Designing a nanobody against an ABC transporter ATP-binding protein

The target was the ATP-binding protein of an ABC transporter from Desulfurellales, possibly a single domain of it.

Target sequence: MILSASNIKKSFKSGKSETLVLNNINFNVEEGQMVAIMGVSGSGKSTLLHILGLLDEPDSGDVYFSGEKINFTDKKNLALLRNANIGFVFQFYSLINELSVLENVLLPTMINGIIKIDYAKELLLRVGINQEFFNKRSYNLSGGEKQRVAIARALINNPKVIITDEPTSNIDENNAKLLMSLLRDLQQSFNTTVVISTHSNKIARFCDTTYFLSEGVLTNEDNS

Starting nanobody, numbered sequentially along the chain: QVQLVESGGGLVQAGGSLRLSCAASGNFDELKIMGWYRQTPGSQRELVATIVLSDDLSAGNTNYVDSVKGRFTISGDNAKNTVYLQMSSLKPEDTAVYYCNLELVPYDTGLRTHYWGQGTQVTVSS

The two are predicted to dock like this:
């Protein structure tokens, strides 16, 4: 298993109450799989993806990456591990408006100091961004184009895993289908592992396996 | 604790100049974006200018609101976590509270956090 999680619990406090968002989650994904986590808004999908992406610490339980247990208290080592092994695609792109398209794609290379300008341009062309856009600011792009840039950024360090949180929910259906086809082609070409959150059955059908998150519980079957 | 120390505001006649500065305390491993926003009573806080503080990225990637282009210049010193706003050809409509902002952006995710100064008053008299 390239990524696994055991007995994950996560709660959030709201005033005097506490809401259990993830209740004893067990998750495994093998290298080279493309898997979907389906659920309604508020089911805990983003919370689970943030833990699997090493962005947030669980209240209890363990995360394993390539068979090694993650130490969430060693923040510097955690950031290095994340930077080398995990790419991110978020619902709202997380592109930096002050940076060019090319600079956004290069951003993850700044941690290790190995700047990959030619590779970044190659990735941008591969995701369908013409070179006329490389030096332009990202705010001039469509939502579909922004996600294509975000995918190129996610790939720049040749990650073993890509975590995608609702990657198509702000994109029209035709462009969402094209983006998912692109993501599948890239997953196969790079032999990367992709974990996708979505509320759409149409998006989940692009994946090899679908898991369902309902009321903090993850299953292989739709229990709703 | 991140603290932002602003200076340089005040009263100036129309056509005049002011220079704002802001220094952020702390050591940061993230990408730093610093700048100013301004607010008049009854309005939302609006972007004035921002700059990327980096030795490795293109020189001084900046962003300006259209109303200040050609009149305001933002610059920075990455080593000192400091940003400067040179305001020239000031107009009465530039009168506002100017807030320093620091945005920390992790290189791997682009998920960012904002920190705000307490604001400095700029008043442009006719």
């Amino acid at each position: 298993m390239i990524l696994s999680a055991s007995n994950i619990k996560k709660s959030f406090k709201s005033g005097k109450s506490e809401t259990l968002v993830l209740n004893n989650i067990n998750f495994n994904v093998e290298e080279g799989q493309m898997v979907a986590i389906m659920g309604v808004s508020g089911s805990g999908k983003s919370t689970l993806l943030h833990i699997l992406g090493l962005l947030d610490e669980p209240d209890s339980g363990d995360v394993y990456f390539s068979g090694e247990k993650i130490n969430f208290t060693d923040k510097k080592n955690l950031a290095l591990l994340r930077n080398a092994n995990i790419g991110f695609v978020f619902q709202f792109y997380s592109l930096i408006n002050e940076l060019s398209v090319l600079e956004n794609v290069l951003l993850p290379t700044m941690i290790n100091g190995i700047i990959k300008i030619d590779y970044a341009k190659e990735l941008l062309l591969r995701v369908g961004i013409n070179q006329e856009f490389f030096n332009k600011r990202s705010y001039n792009l469509s939502g579909g184009e922004k996600q294509r840039v975000a995918i190129a950024r996610a790939l720049i360090n040749n990650p073993k895993v890509i975590i995608t949180d609702e990657p198509t929910s702000n994109i029209d259906e035709n462009n969402a289908k094209l983006l998912m086809s692109l993501l599948r082609d890239l997953q196969q070409s790079f032999n990367t592992t992709v974990v996708i959150s979505t509320h759409s059955n149409k998006i989940a059908r692009f994946c090899d396996t679908t898991y369902f998150l309902s009321e903090g519980v993850l299953t292989n079957e739709d229990n709703s | 604790q991140v603290q932002l120390v602003e200076s340089g505001g005040g009263l100036v006649q129309a056509g005049g100049s002011l220079r704002l500065s802001c220094a952020a305390s702390g050591n940061f491993d993230e990408l730093k974006i610093m700048g100013w926003y301004r607010q008049t009573p009854g309005s939302q806080r609006e972007l004035v200018a921002t700059i990327v503080l980096s030795d490795d990225l293109s020189a001084g990637n900046t962003n300006y609101v259209d109303s200040v282009k050609g009149r305001f210049t933002i610059s920075g010193d990455n080593a000192k976590n400091t940003v400067y706003l040179q305001m020239s050809s000031l107009k009465p409509e530039d009168t506002a509270v100017y807030y320093c902002n620091l945005e920390l952006v992790p290189y791997d995710t682009g998920l960012r956090t904002h920190y705000w100064g307490q604001g400095t008053q700029v008043t442009v008299s006719s």

All structures and outcomes below were computed, and none was confirmed by experiment.

1. T109P yielded a binder predicted to grip the target about as firmly as the starting design, which remained the running best. In the binder's CDR3 loop, Thr109 had rested against target Leu55 and Phe88. Proline kept Phe88 and exchanged Leu55 for Arg82. Nearby, binder Asp108 gained target Ala79, while binder Leu111 lost target Phe90. The gains and losses appeared to cancel.

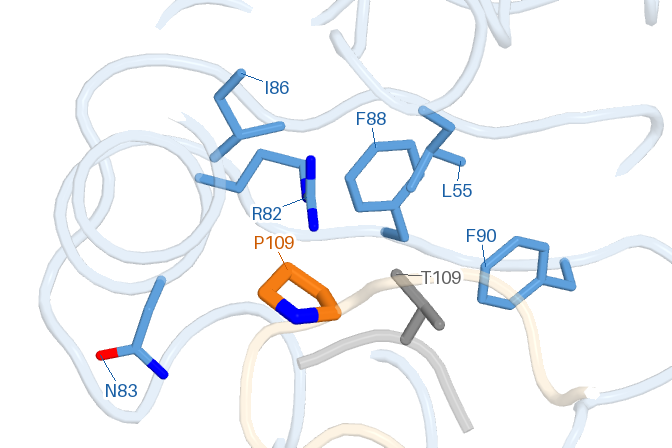
T109P near target Leu55, Arg82 and Phe88, with the old side chain gray, the new one orange and target residues blue. Only one of the repeated predictions is pictured each time, with dashes for its possible hydrogen bonds; the text follows the consensus of the predictions, so the two can differ.

2. I33Y+L57Y+S58Y+T109I left the binder with weaker predicted binding and was discarded. In CDR1, Tyr33 still lay against target Glu98. In CDR2, Tyr57 and Tyr58 spread over the target surface around Glu103, while Ile109 in CDR3 left target Leu55 and Phe88 for Phe90, Leu107, Pro108 and Arg153. However, target Glu98 lost its hydrogen bonds from binder Thr50 and Asn61 and its packing with Val52. The larger side chains may have gained surface at the cost of dislodging these contacts.

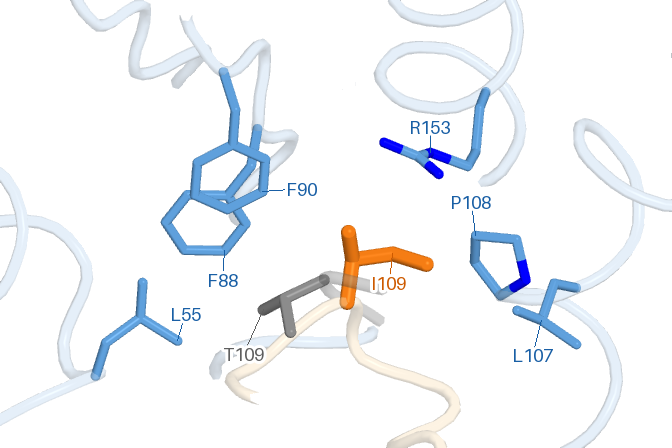
T109I among target Leu55, Phe88, Phe90, Leu107, Pro108 and Arg153.

3. Predicted affinity for T50R+V52N+S58E+L111Q was severely compromised, and the running best stood. Binder Thr50 and Val52 had held target Glu98, Ser58 had hydrogen-bonded to target Glu103, and Leu111 had covered target Phe90. The variant could not be placed reliably, so its contacts were unknown. An acid facing a glutamate and the loss of two hydrophobic side chains were plausible liabilities.

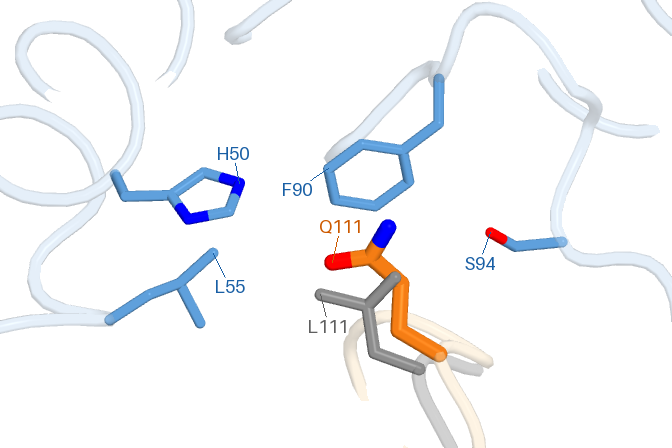
L111Q beside target His50, Leu55, Phe90 and Ser94.

4. Modelled binding after V52L+V105W+T109V+R112I was on par with that of the running best, and the edits were not kept. Binder Trp105 extended the valine's contact with target Ile96 to Ser94 and Leu95. In exchange, Leu52 only grazed target Glu98, Val109 loosened from target Leu55 and Phe88, and Ile112 lost the arginine's hydrogen bond to the target Leu95 backbone. The broad tryptophan ring may have offset these losses.

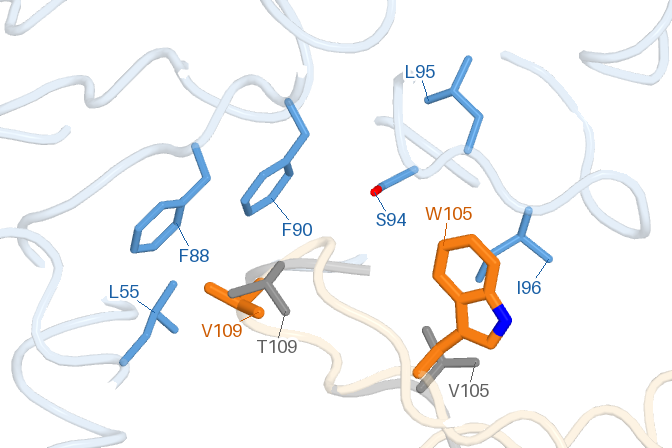
T109V and V105W with target Leu55, Phe88, Ser94, Leu95 and Ile96.

5. With E103R, the binder was predicted to bind more tightly, and this variant became the running best. The binder's Glu103, in CDR3, had placed a negative charge close to target Glu98. Arginine formed a salt bridge with that same residue. Elsewhere, binder Leu111 gained target Leu55, and Arg112 stopped packing against target Ile96. Because the edit stood alone, the gain belonged to it, most likely through turning repulsion into attraction.

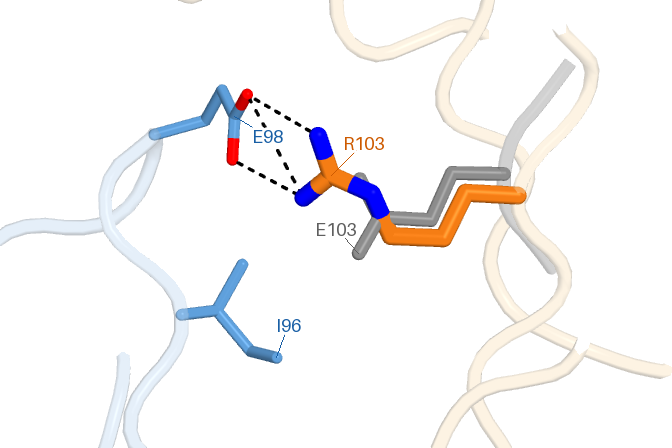
E103R next to target Ile96 and Glu98.

6. The computed change in binding for S58D+Y107N was a large decrease, so both edits were dropped. Binder Tyr107 had lain on a hydrophobic patch of target Leu107, Met110 and Ile111, whereas the small, polar asparagine merely brushed Arg82 and Ile111. Asp58 found no stable partner and may have been repelled by target Glu103. Binder Ile33, Val52 and Asn61 also lost contacts with target Glu98. A new salt bridge from binder Asp29 to target Lys76 evidently did not compensate.

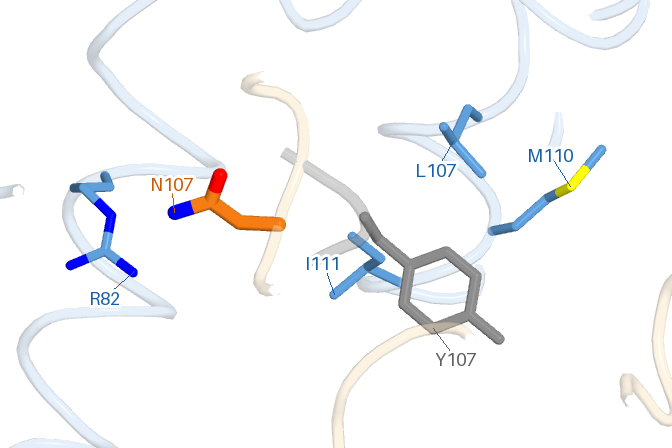
Y107N with target Arg82, Leu107, Met110 and Ile111.

7. R103E+Y107L+G110V+H114N yielded a binder expected to grip less firmly than the running best, and it was set aside. Leucine at binder position 107 retained the tyrosine's partners, and Val110 added packing against target Phe90, Ser94 and Arg153. Position 114 had no lasting contact in either form. The reversal at binder position 103 removed the salt bridge to target Glu98. Given variant 5, this was the likeliest cause, although binder Asn61 also lost its hydrogen bond to that glutamate's backbone.

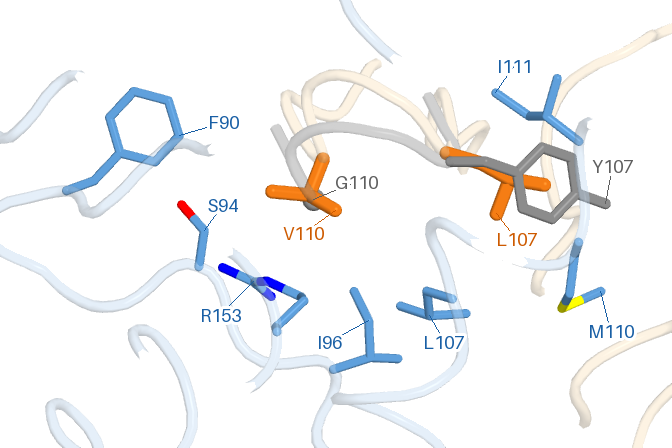
Y107L and G110V among target Phe90, Ser94, Leu107, Met110, Ile111 and Arg153.

8. By prediction, D55E+S58V+P106A+L111I left the binder holding the target more tightly, and all four edits were carried forward. Binder Ser58 had only skimmed target Leu99 and Glu103, whereas valine packed against both and against Met110. Glu55 made no stable contact, Ala106 remained marginal, and Ile111 kept target Phe90 but not Leu55. The backbone of binder Thr109 gained a hydrogen bond to target Arg153. Better hydrophobic filling by Val58 was a reasonable explanation, but no variant isolated it.

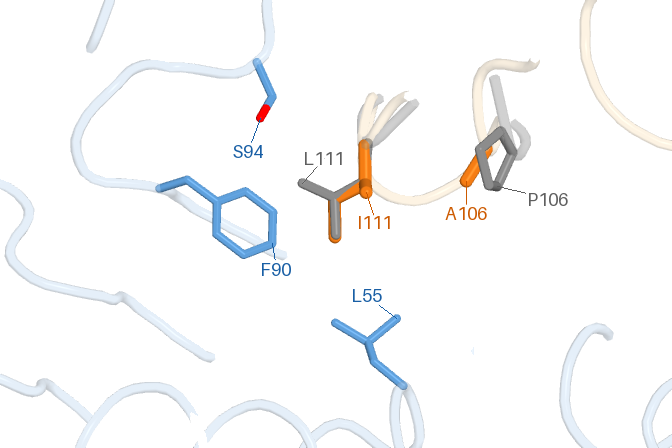
L111I and P106A with target Leu55, Phe90 and Ser94.

9. Predicted affinity for T50Y+Y107I fell sharply, and the running best was retained. Binder Thr50 had hydrogen-bonded to target Glu98, and Tyr107 had covered target Leu107, Met110 and Ile111. No dependable arrangement of the new complex emerged, so contacts could not explain the result. As in variant 3, a large residue had replaced Thr50, suggesting that space there was limited.

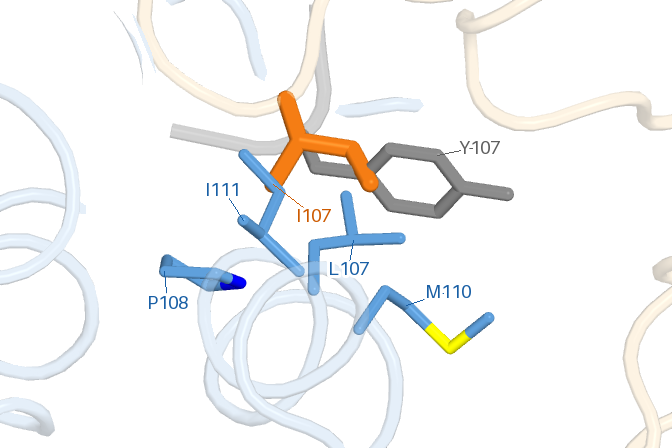
Y107I beside target Leu107, Pro108, Met110 and Ile111.

10. Computed binding after G110H roughly matched that of the running best, so glycine stayed. Glycine had made only glancing contacts, whereas histidine packed against target Pro108 and Arg153 and hydrogen-bonded to the latter. Neighbouring binder Thr109, however, lost its own bond to Arg153 and its contact with target Phe90. The loop seemed to have traded one set of interactions for another of similar value.

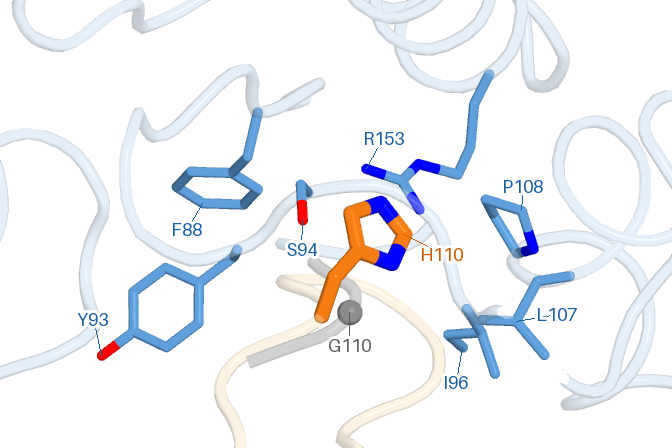
G110H near target Ser94, Ile96, Leu107, Pro108 and Arg153.

11. With L31Y+R103H+Y107F+R112Q, the binder was predicted to bind far more loosely, and the edits were rejected. Binder Tyr31 gained packing against target Leu99, Leu107 and Met110, Phe107 kept the tyrosine's partners, and Gln112 bonded to the target backbone at Ser94 and Leu95. At target Glu98, however, His103 offered a hydrogen bond in place of the salt bridge, and the Thr50 hydrogen bond and Val52 packing disappeared. Added contacts elsewhere apparently could not replace these.

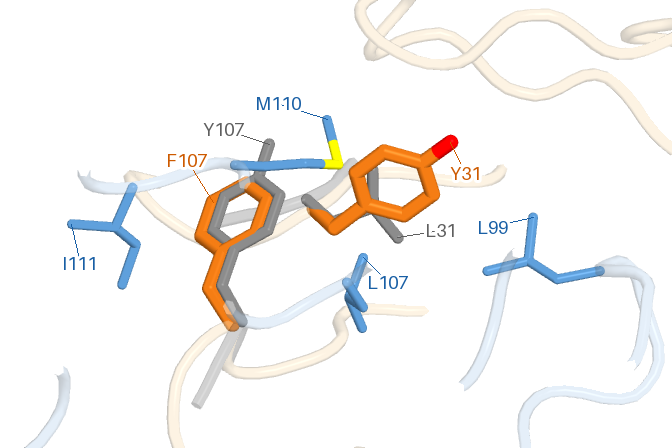
Y107F and L31Y with target Leu99, Leu107, Met110 and Ile111.

12. The modelled change in binding for E55D+V58S+R103E+I111L was a steep decrease, leaving the running best in place. These edits restored the starting sequence except for Ala106. Binder Ser58 gave up the valine's packing, binder Glu103 again faced the like charge of target Glu98, and Thr50 lost its hydrogen bond. Binder Arg112 formed a salt bridge with Glu98 without rescuing the variant. Contacts at positions 55 and 111 were unchanged, pointing to positions 58 and 103 as the probable causes.

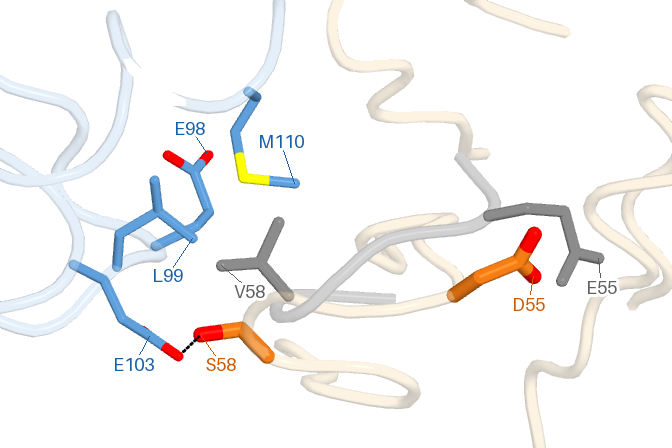
V58S and E55D with target Glu98, Leu99, Glu103 and Met110.

13. V52P yielded a binder predicted to grip less firmly, and valine was kept. Proline still lay against target Glu98, but Asn63 in the binder's framework lost its contact with that residue. This small change explained the result only in part. Proline lacks a backbone amide hydrogen and restricts the chain's shape, so it may have strained the start of CDR2.

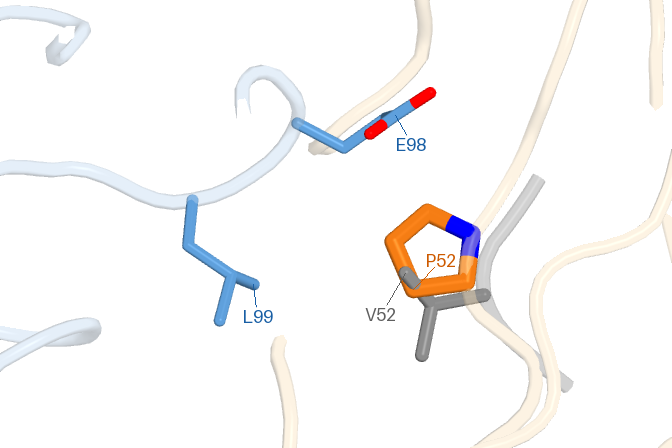
V52P next to target Glu98 and Leu99.

14. Y107M+I111L left the binder with tighter predicted binding, and the variant became the running best. Binder Met107 kept target Leu107 and Ile111 but gave up Met110, while binder Asp108 gained contact with target Ile111. Binder Leu111 covered target Phe90, as isoleucine had. Flexible methionine may have let the loop settle better, but the contacts did not clearly explain the gain or assign it to either edit.

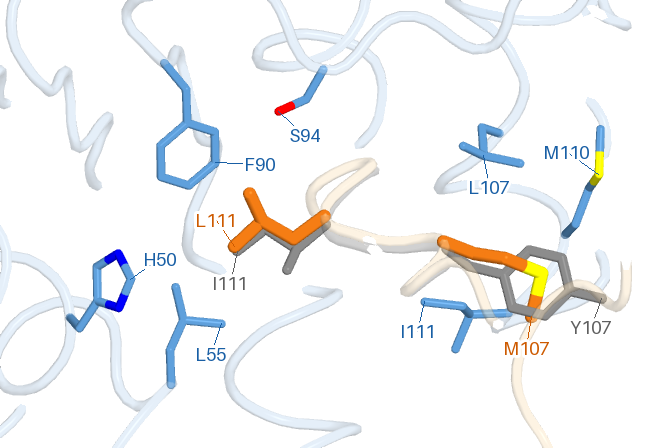
Y107M and I111L among target Leu55, Phe90, Leu107, Met110 and Ile111.

The best design overall was variant 14, which differed from the start by D55E+S58V+E103R+P106A+Y107M. It was predicted to bind far better than the starting nanobody, and its interface was modelled with confidence.

Final sequence: QVQLVESGGGLVQAGGSLRLSCAASGNFDELKIMGWYRQTPGSQRELVATIVLSEDLVAGNTNYVDSVKGRFTISGDNAKNTVYLQMSSLKPEDTAVYYCNLRLVAMDTGLRTHYWGQGTQVTVSS

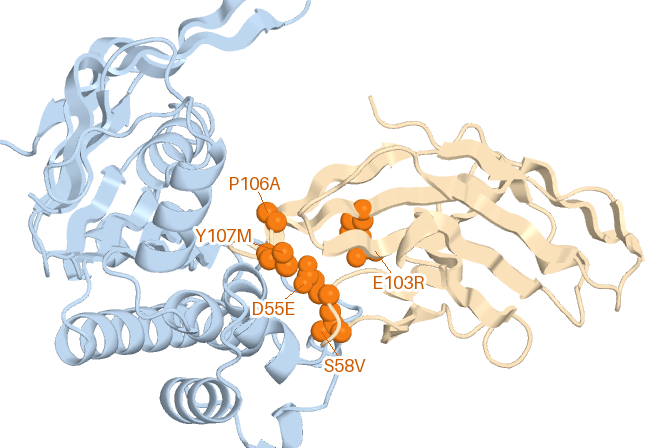
The whole final complex, with the target pale blue, the binder pale orange and side chains that differ from the start as orange spheres.

Above all, the predictions favored a binder that surrounded target Glu98. Binder Arg103 supplied the opposite charge, Thr50 and Asn61 supplied hydrogen bonds, and Ile33, Val52 and Asn63 packed around it. They also favored hydrophobic side chains along the target surface from Leu99 to Ile115, namely leucine at binder position 57, a compact valine at 58 and methionine at 107. Binder Val105 covered target Ile96, Thr109 lay against target Leu55, Phe88 and Phe90, and either leucine or isoleucine at 111 suited Phe90. An acid at binder position 108 paired with target Arg82, while the backbones of Thr62 and Thr109 bonded to target Arg137 and Arg153, respectively.

The clearest things to avoid were an acid at binder position 103 and proline at 52. Bulky residues at 50, acids or tyrosine at 58, and asparagine at 107 also appeared unfavorable, although they were tried only alongside other edits. Extra contacts elsewhere did not improve predicted binding when the hold on target Glu98 was weakened.